Designing an antibody Fv against the scorpion toxin Css2

A small, disulfide-braced toxin offers an antibody little to reach into. On Css2, a beta-mammal toxin from Centruroides, the site mixes exposed aromatic rings and leucines with charged side chains, so a binder has to cover greasy surface without stranding polar groups away from water.

The toxin sequence: KEGYLVSKSTGCKYECLKLGDNDYCLRECKQQYGKSSGGYCYAFACWCTHLYEQAVVWPLPNKTCN

The starting Fv: VH: EVKLVESGGGLVKPGGSLKLSCAASGFTLSYKVMSWVRQTADKRLEWVASINHKEEIAYSGSVKGRFTISRDIARNILYLQMSSLRSEDTAMYYCARVGYEPNGLAYWGQGTLVTVSA VL: DVVVTQTPLSLPVSLGDQASISCRSSQSVSEKYRKYGYEWYLQKPGQSPKLLIYKLSNRFSGVPDRFSGSGSGTDFTLKISRVEAEDLGVYYCFQAAHYPPTFGGGTKLEIK

Predicted complex (target, then binder):
């Protein structure tokens, strides 16, 4: 499974700016979803990869983001 | 509604400096990637600089070392300090924000014109 | 940097025609990154650019379904199935998969 990292602070996408390989997105994805996950900056938001199927990714139900 | 309004453009001589502002309303800058994009007279678009909520900053190679992006969170204003200006920096400068759906520069201001001429 | 070459530079059409605009990137936007990396913008005269397509093929809110985006590897296309007067202006592709993000040179869609 893959998806956008959900920011614990906002409930919305975790935005980033250094597109592609991005140590911050990688670290945040591993912290939230486990060591086997990957992560990178895609279109200005952290995208996590190799997630377990029940992983909660953006968008959250009933959450409105601006 | 999300709104972005640029200001601070004008005529400046080569080697001069200018500070652009982008006033944001309808959202807070706190968790957003904000960008400056410029458009030259030939209509080409060029990404200039971006800043995120962790104060991570990136610049295009053409402006690195001469331009500084910054923001005032309390006033909700994005800035671009331009120094050592050159004629090739002449452009309409837009501030832009990604949309709340996945990706895309969904929100642009009207632009502010910078002219660098002797 | 990834250079994005956009063709044609000018595209004269009659209303109701199909139009096709192409972009080619200087490097393959890897399948991992290009999944979400290509965007298309329209700038009408006197206006700021407006987002049309994001994540390669998704239409932004309010964009008619006559607009479609597609592509793979280095080649990407925007198609307009039936051009209307409101579609005239300059179209830009944009890659946001590799730092730094880059725009194509633009395609002016205009009446014959």

Every structure and every effect on binding here comes from computation, not experiment. Numbering runs sequentially along each chain. Antibody residues are labelled heavy or light, and unlabelled ones belong to the toxin. Each trial is built on and compared with the current lead, initially the starting Fv.

Trial 1 changes heavy E to Q at position 56 and I to V at 57, plus light R to Q at 34 and K to L at 35. It ranks worse. The variant cannot be placed reliably, but in the lead light K35 forms a salt bridge with E2. Leucine cannot, which may be part of the cost.

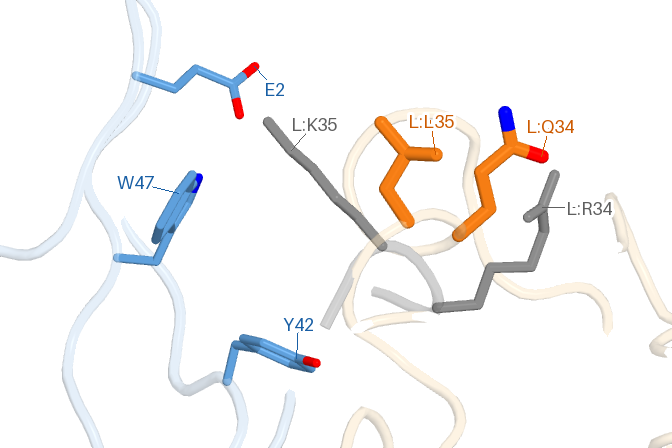
Light K to L at 35 and R to Q at 34 near toxin E2, Y42 and W47, with old side chains gray, new ones orange and toxin residues blue. Only one of the repeated predictions is pictured each time, with dashes for its possible hydrogen bonds; the text follows the consensus of the predictions, so the two can differ.

Trial 2 takes heavy H to P at position 53 and P to Y at 102, with light Y to R at 99 and P to Q at 101. Predicted affinity falls sharply, and no dependable pose emerges. Light P101 originally rests against L19 and F44, while light Y99 grazes L17 and L19, so polar replacements plausibly suit this greasy patch poorly.

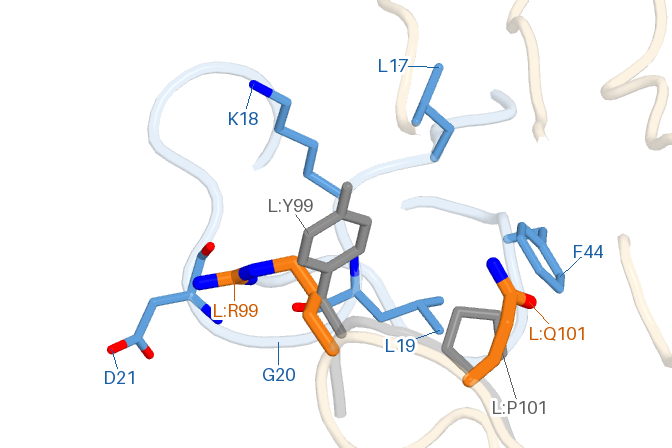
Light Y to R at 99 and P to Q at 101, overlaid on the lead's pose near toxin L17, L19 and F44.

Trial 3 makes heavy Y to Q at position 31 and H to F at 53. The pair is expected to hurt. Heavy Q31 only brushes E15, as the tyrosine did, while heavy F53 presses against it more closely than the histidine. Covering a carboxylate with a ring that cannot hydrogen bond may be unfavorable.

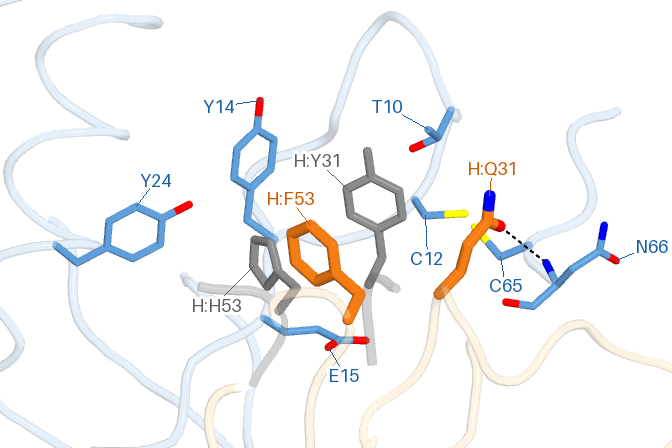
Heavy Y to Q at 31 and H to F at 53, with toxin Y14, E15 and Y24.

Trial 4 combines heavy Y to F at position 100 and N to Y at 103 with light Y to F at 33 and Y to W at 36. The modelled interaction gets weaker, and its geometry is uncertain. In the lead, heavy N103 hydrogen bonds to Y4 and light Y33 to D21, and these mutations could disrupt both links.

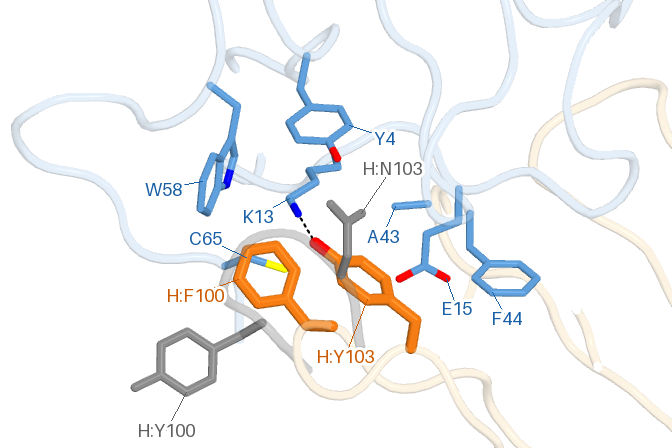
Heavy Y to F at 100 and N to Y at 103, with toxin Y4, A43 and C65.

Trial 5 brings heavy V to I at position 33 and H to N at 53, plus light F to A at 60 and A to Y at 96. It ranks about the same. Heavy I33 reaches F44 but lacks the valine's backbone hydrogen bond to E15, and light Y96 settles against A43 and F44. Heavy E101 gains a salt bridge to K13 as heavy K32 loses one to E15, so gains and losses appear to cancel.

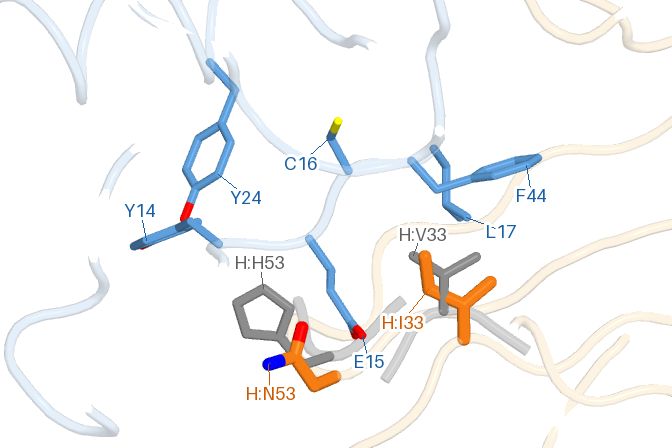
Heavy V to I at 33 and H to N at 53, with toxin E15, L17 and F44.

Trial 6 changes heavy S to N at position 50 and V to L at 98, with light K to T at 35 and Y to T at 36. This is predicted to weaken binding greatly. With no trustworthy pose, I can only suggest that removing the light K35 bridge to E2 hurts, or that larger side chains crowd the spots where heavy S50 meets L17 and heavy V98 meets F44.

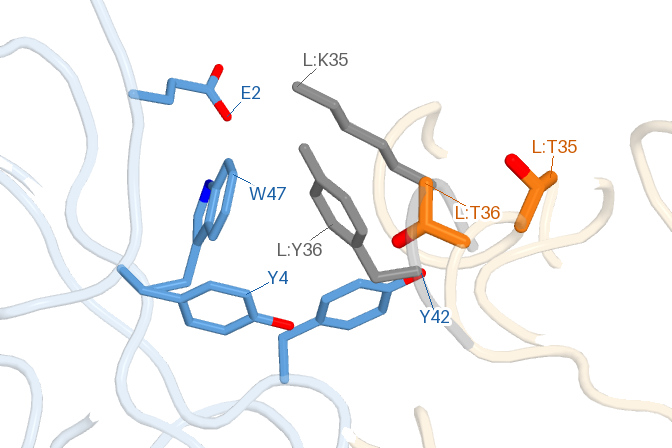
Light K to T at 35 and Y to T at 36, overlaid on the lead's pose near toxin E2, Y42 and W47.

Trial 7 pairs heavy V to K at position 33 with light Y to T at 33, R to K at 34 and Y to T at 36. It ranks far worse and has no settled pose. Heavy V33 lay against E15, C16 and L17, and light Y33 reached G20, D21 and Y40. Threonine is probably too short for the latter job, though blame cannot be assigned to one mutation.

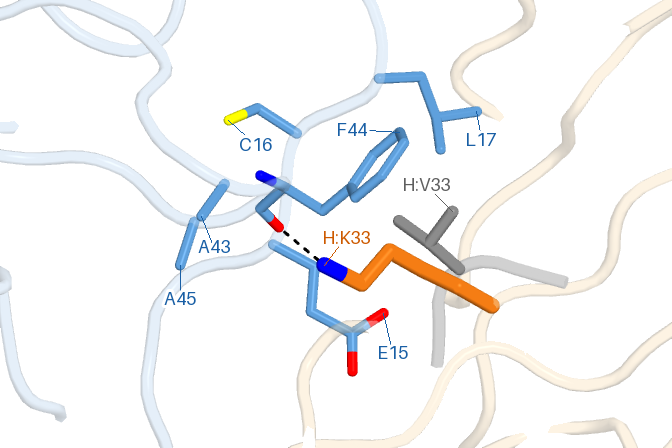
Heavy V to K at 33, with toxin E15, C16, L17 and F44.

Trial 8 takes heavy S to A at position 50 and Y to K at 100, plus light Y to F at 33 and Y to D at 99. Predicted affinity falls, with the placement unresolved. Possible costs include the heavy Y100 ring that lay against C65 and N66, and the light Y33 hydroxyl near D21.

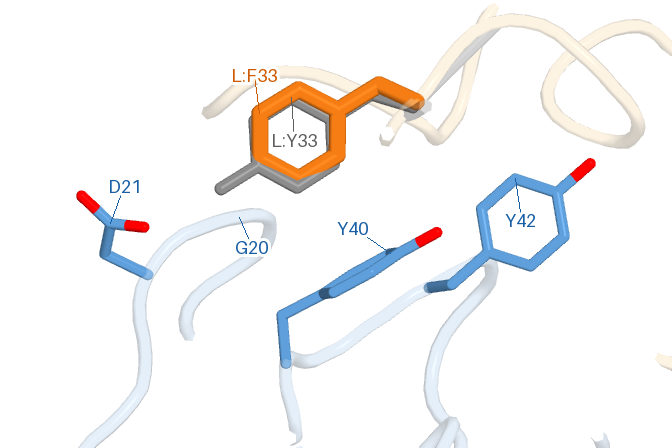
Light Y to F at 33, with toxin G20, D21 and Y40.

Trial 9 makes heavy V to K at position 33 and K to F at 54, with light A to L at 96 and A to D at 97. Predicted binding is essentially unchanged. Heavy K33 takes over the E15 salt bridge from heavy K32 and lies along L17 and F44, so lysine can be accommodated here despite trial 7. Light L96 leans into L19 and F44, while heavy F54 gives up the contact with Y24.

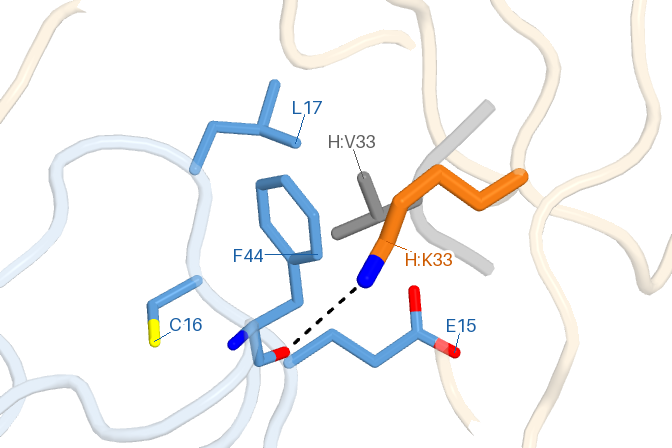
Heavy V to K at 33, shown among toxin E15, C16, L17 and F44.

Trial 10 changes heavy Y to H at position 31, E to I at 56 and Y to N at 100, plus light Y to S at 36. The set is expected to hurt. Heavy I56 only skims L17, and heavy N100 trades contact with C65 and N66 for a backbone hydrogen bond to K13. Heavy K32 also loses its bond to N66. Closer contact between light S36 and Y42 apparently does not compensate.

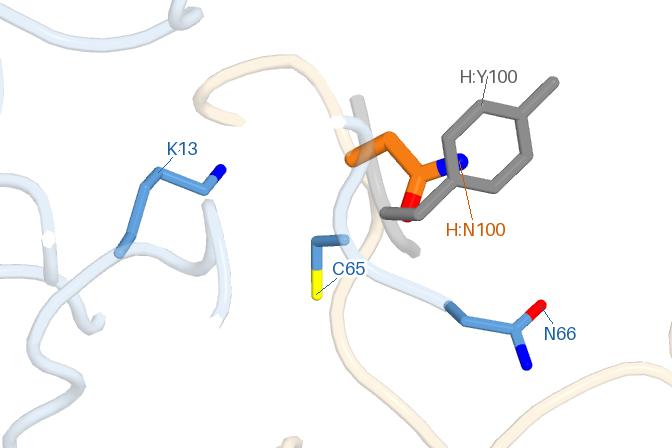
Heavy Y to N at 100, with toxin K13, C65 and N66.

Trial 11 combines heavy V to I at position 98 and G to F at 99 with light Y to R at 36 and P to M at 101. The ranking hardly moves, so the starting Fv remains the current lead. In a shifted pose, heavy F99 covers L17 and F44, while heavy I98 and light M101 drop out of contact and light R36 merely grazes F44. Hydrophobic contact seems to be redistributed more than increased.

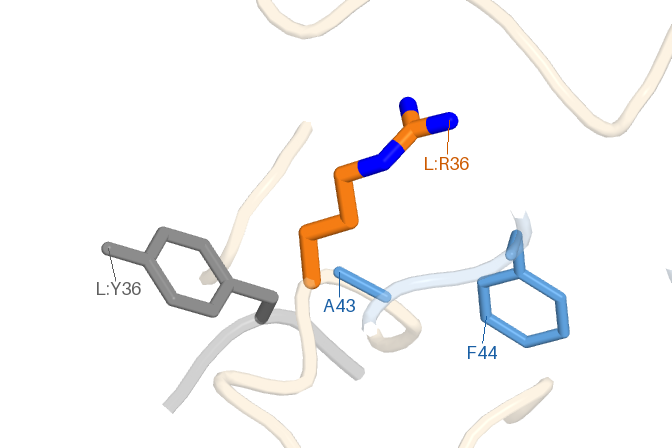
Light Y to R at 36 near toxin A43 and F44, with the lead overlaid on the new pose.

Trial 12 brings heavy V to I at position 33, K to R at 54 and V to Y at 98, plus light Y to I at 33. Predicted affinity rises sharply, and all four mutations pass into the current lead. The pose shifts. Light I33 leaves G20 and D21 to nestle among Y40, Y42 and W47, with a backbone hydrogen bond to Y42. Heavy I33 stays on E15 and L17, and heavy Y98 sets a ring against F44.

Heavy R54 keeps the Y24 contact and adds a hydrogen bond to the E15 backbone, and heavy H53 now bonds to E15 too. Together these seem to outweigh the lost links from heavy K32 to E15 and N66 and from heavy N103 to Y4, but no single mutation can be credited.

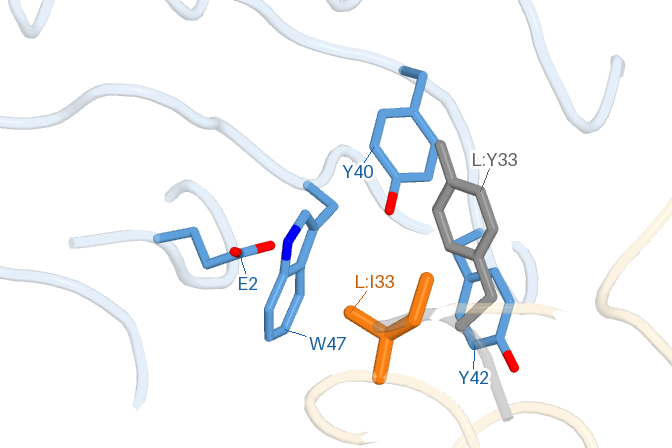
Light Y to I at 33 near toxin Y40, Y42 and W47, with the earlier binder overlaid on the new pose.

Trial 13 takes heavy Y to L at position 100 and light I to P at 33. The modelled interaction gets stronger, and both mutations join the current lead. Heavy L100 keeps the tyrosine's contact with K13, adds a backbone hydrogen bond to it and reaches F44, while heavy E101 meets W58. Light P33 loses the isoleucine's contacts, which makes the heavy mutation the likelier source of the gain.

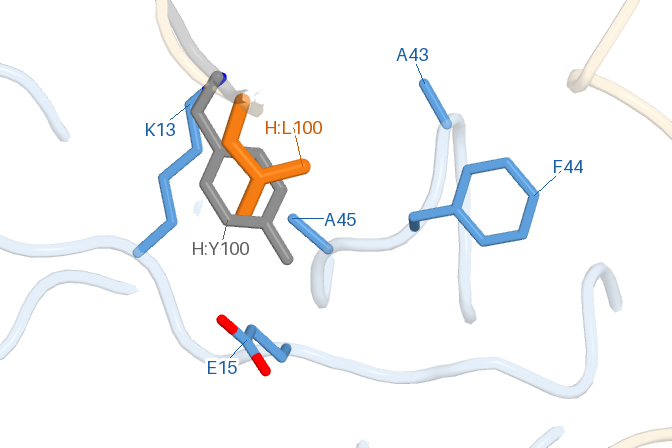
Heavy Y to L at 100, with toxin K13, F44 and A45.

Trial 14 makes light P to I at position 33 and H to F at 98. It ranks about the same and is not kept. Light I33 regains Y40, Y42 and W47, while light F98 brushes L19 as the histidine did. Unless the two mutations offset each other, those attractive-looking isoleucine contacts add little.

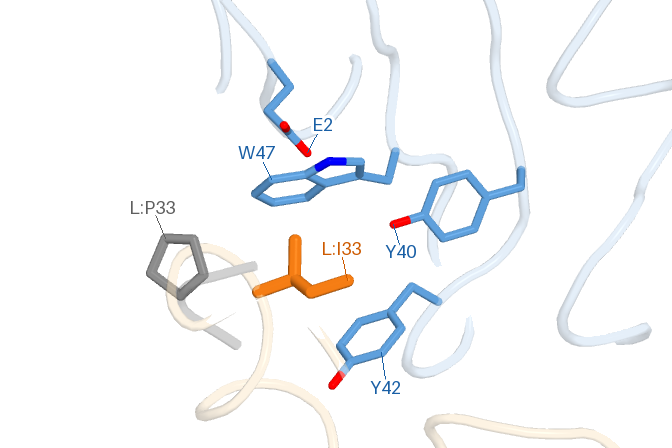
Light P to I at 33 near toxin Y40, Y42 and W47, with the earlier binder overlaid on the new pose.

Trial 15 changes heavy E to V at position 56 and E to F at 101. This is predicted to weaken binding substantially. Heavy E56 lies against C16 and L17 and hydrogen bonds to the L17 backbone, whereas valine retains only nonpolar contact with L17. Heavy F101 still touches W58. The lost bond is a reasonable suspect, although removing two negative charges could also matter.

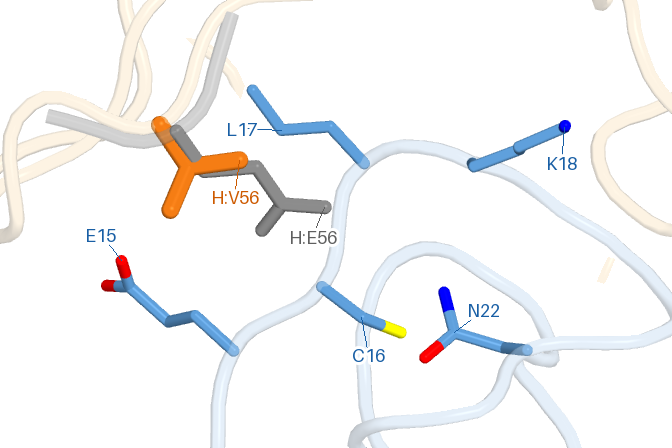
Heavy E to V at 56, with toxin C16, L17 and K18.

Trial 16 combines heavy E to Q at position 56, Y to F at 98 and L to S at 100 with light Y to W at 36. It ranks far worse. The pose shifts, and although heavy F98 still covers F44, heavy Q56 lacks the bond to L17 and heavy S100 lets go of K13 and F44. Light W36 loses the tyrosine's hold on Y4 and Y42. Any of these losses could contribute.

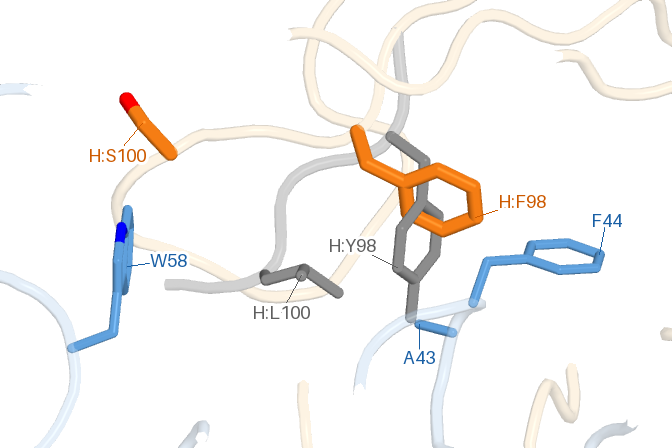
Heavy L to S at 100 and Y to F at 98 near toxin A43, F44 and W58, with the earlier binder overlaid on the new pose.

Trial 17 takes heavy E to R at position 56 and Y to F at 98, plus light Y to D at 36 and Y to N at 99. Predicted affinity falls steeply. Light D36 and light N99 keep their contacts and add hydrogen bonds to Y4 and the L19 backbone respectively, and heavy F98 stays on F44. However, heavy R56 scarcely reaches L17, and heavy R54 swaps its E15 backbone bond for one to Y24. Disturbing this heavy loop may cost more than the new bonds repay.

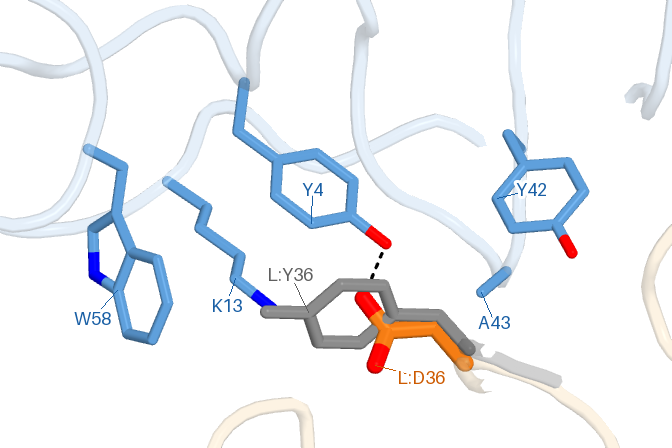
Light Y to D at 36, with toxin Y4, Y42 and A43.

The best design overall is the one from trial 13, which ranks far better than the start. It carries heavy I33, R54, Y98 and L100, along with light P33.

Its sequence: VH: EVKLVESGGGLVKPGGSLKLSCAASGFTLSYKIMSWVRQTADKRLEWVASINHREEIAYSGSVKGRFTISRDIARNILYLQMSSLRSEDTAMYYCARYGLEPNGLAYWGQGTLVTVSA VL: DVVVTQTPLSLPVSLGDQASISCRSSQSVSEKPRKYGYEWYLQKPGQSPKLLIYKLSNRFSGVPDRFSGSGSGTDFTLKISRVEAEDLGVYYCFQAAHYPPTFGGGTKLEIK

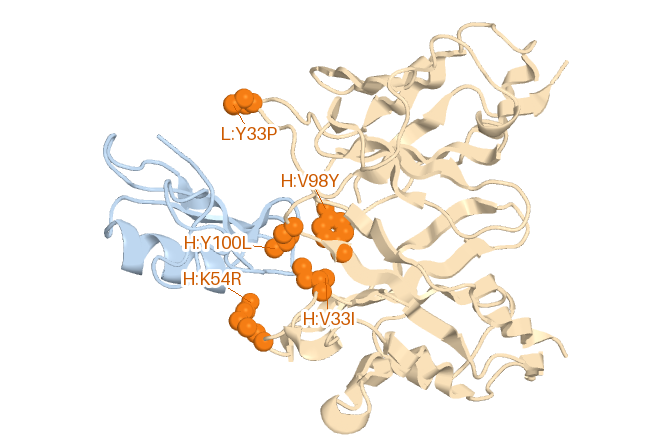
The final complex, with the toxin pale blue, the Fv pale orange and side chains that differ from the start as orange spheres.

The predictions favor a binder that covers toxin L17, L19 and F44 with mostly nonpolar surface. F44 is surrounded by aromatic heavy Y98, aliphatic heavy L100 and compact light A96 and P101. L17 meets heavy I33 and the small side chains at heavy 50, 52 and 58, while L19 meets light Y99 and P101. Light Y36 extends the interface over Y4 and Y42, whereas contact from light 33 appears dispensable in the final pose.

Around that core, the models favor hydrogen bonds: histidine at heavy 53 to E15, arginine at heavy 54 to the E15 backbone, glutamate at heavy 56 to the L17 backbone, and main-chain bonds from heavy L100, light Y36 and light A96 to K13, Y42 and A43 respectively.

Every variant that replaces heavy E56 ranks worse, as does every one with lysine, asparagine or serine at heavy 100 or a charged or amide side chain at light 99. Those mutations always come with others, so the evidence is circumstantial, but they are the first things the predictions suggest avoiding.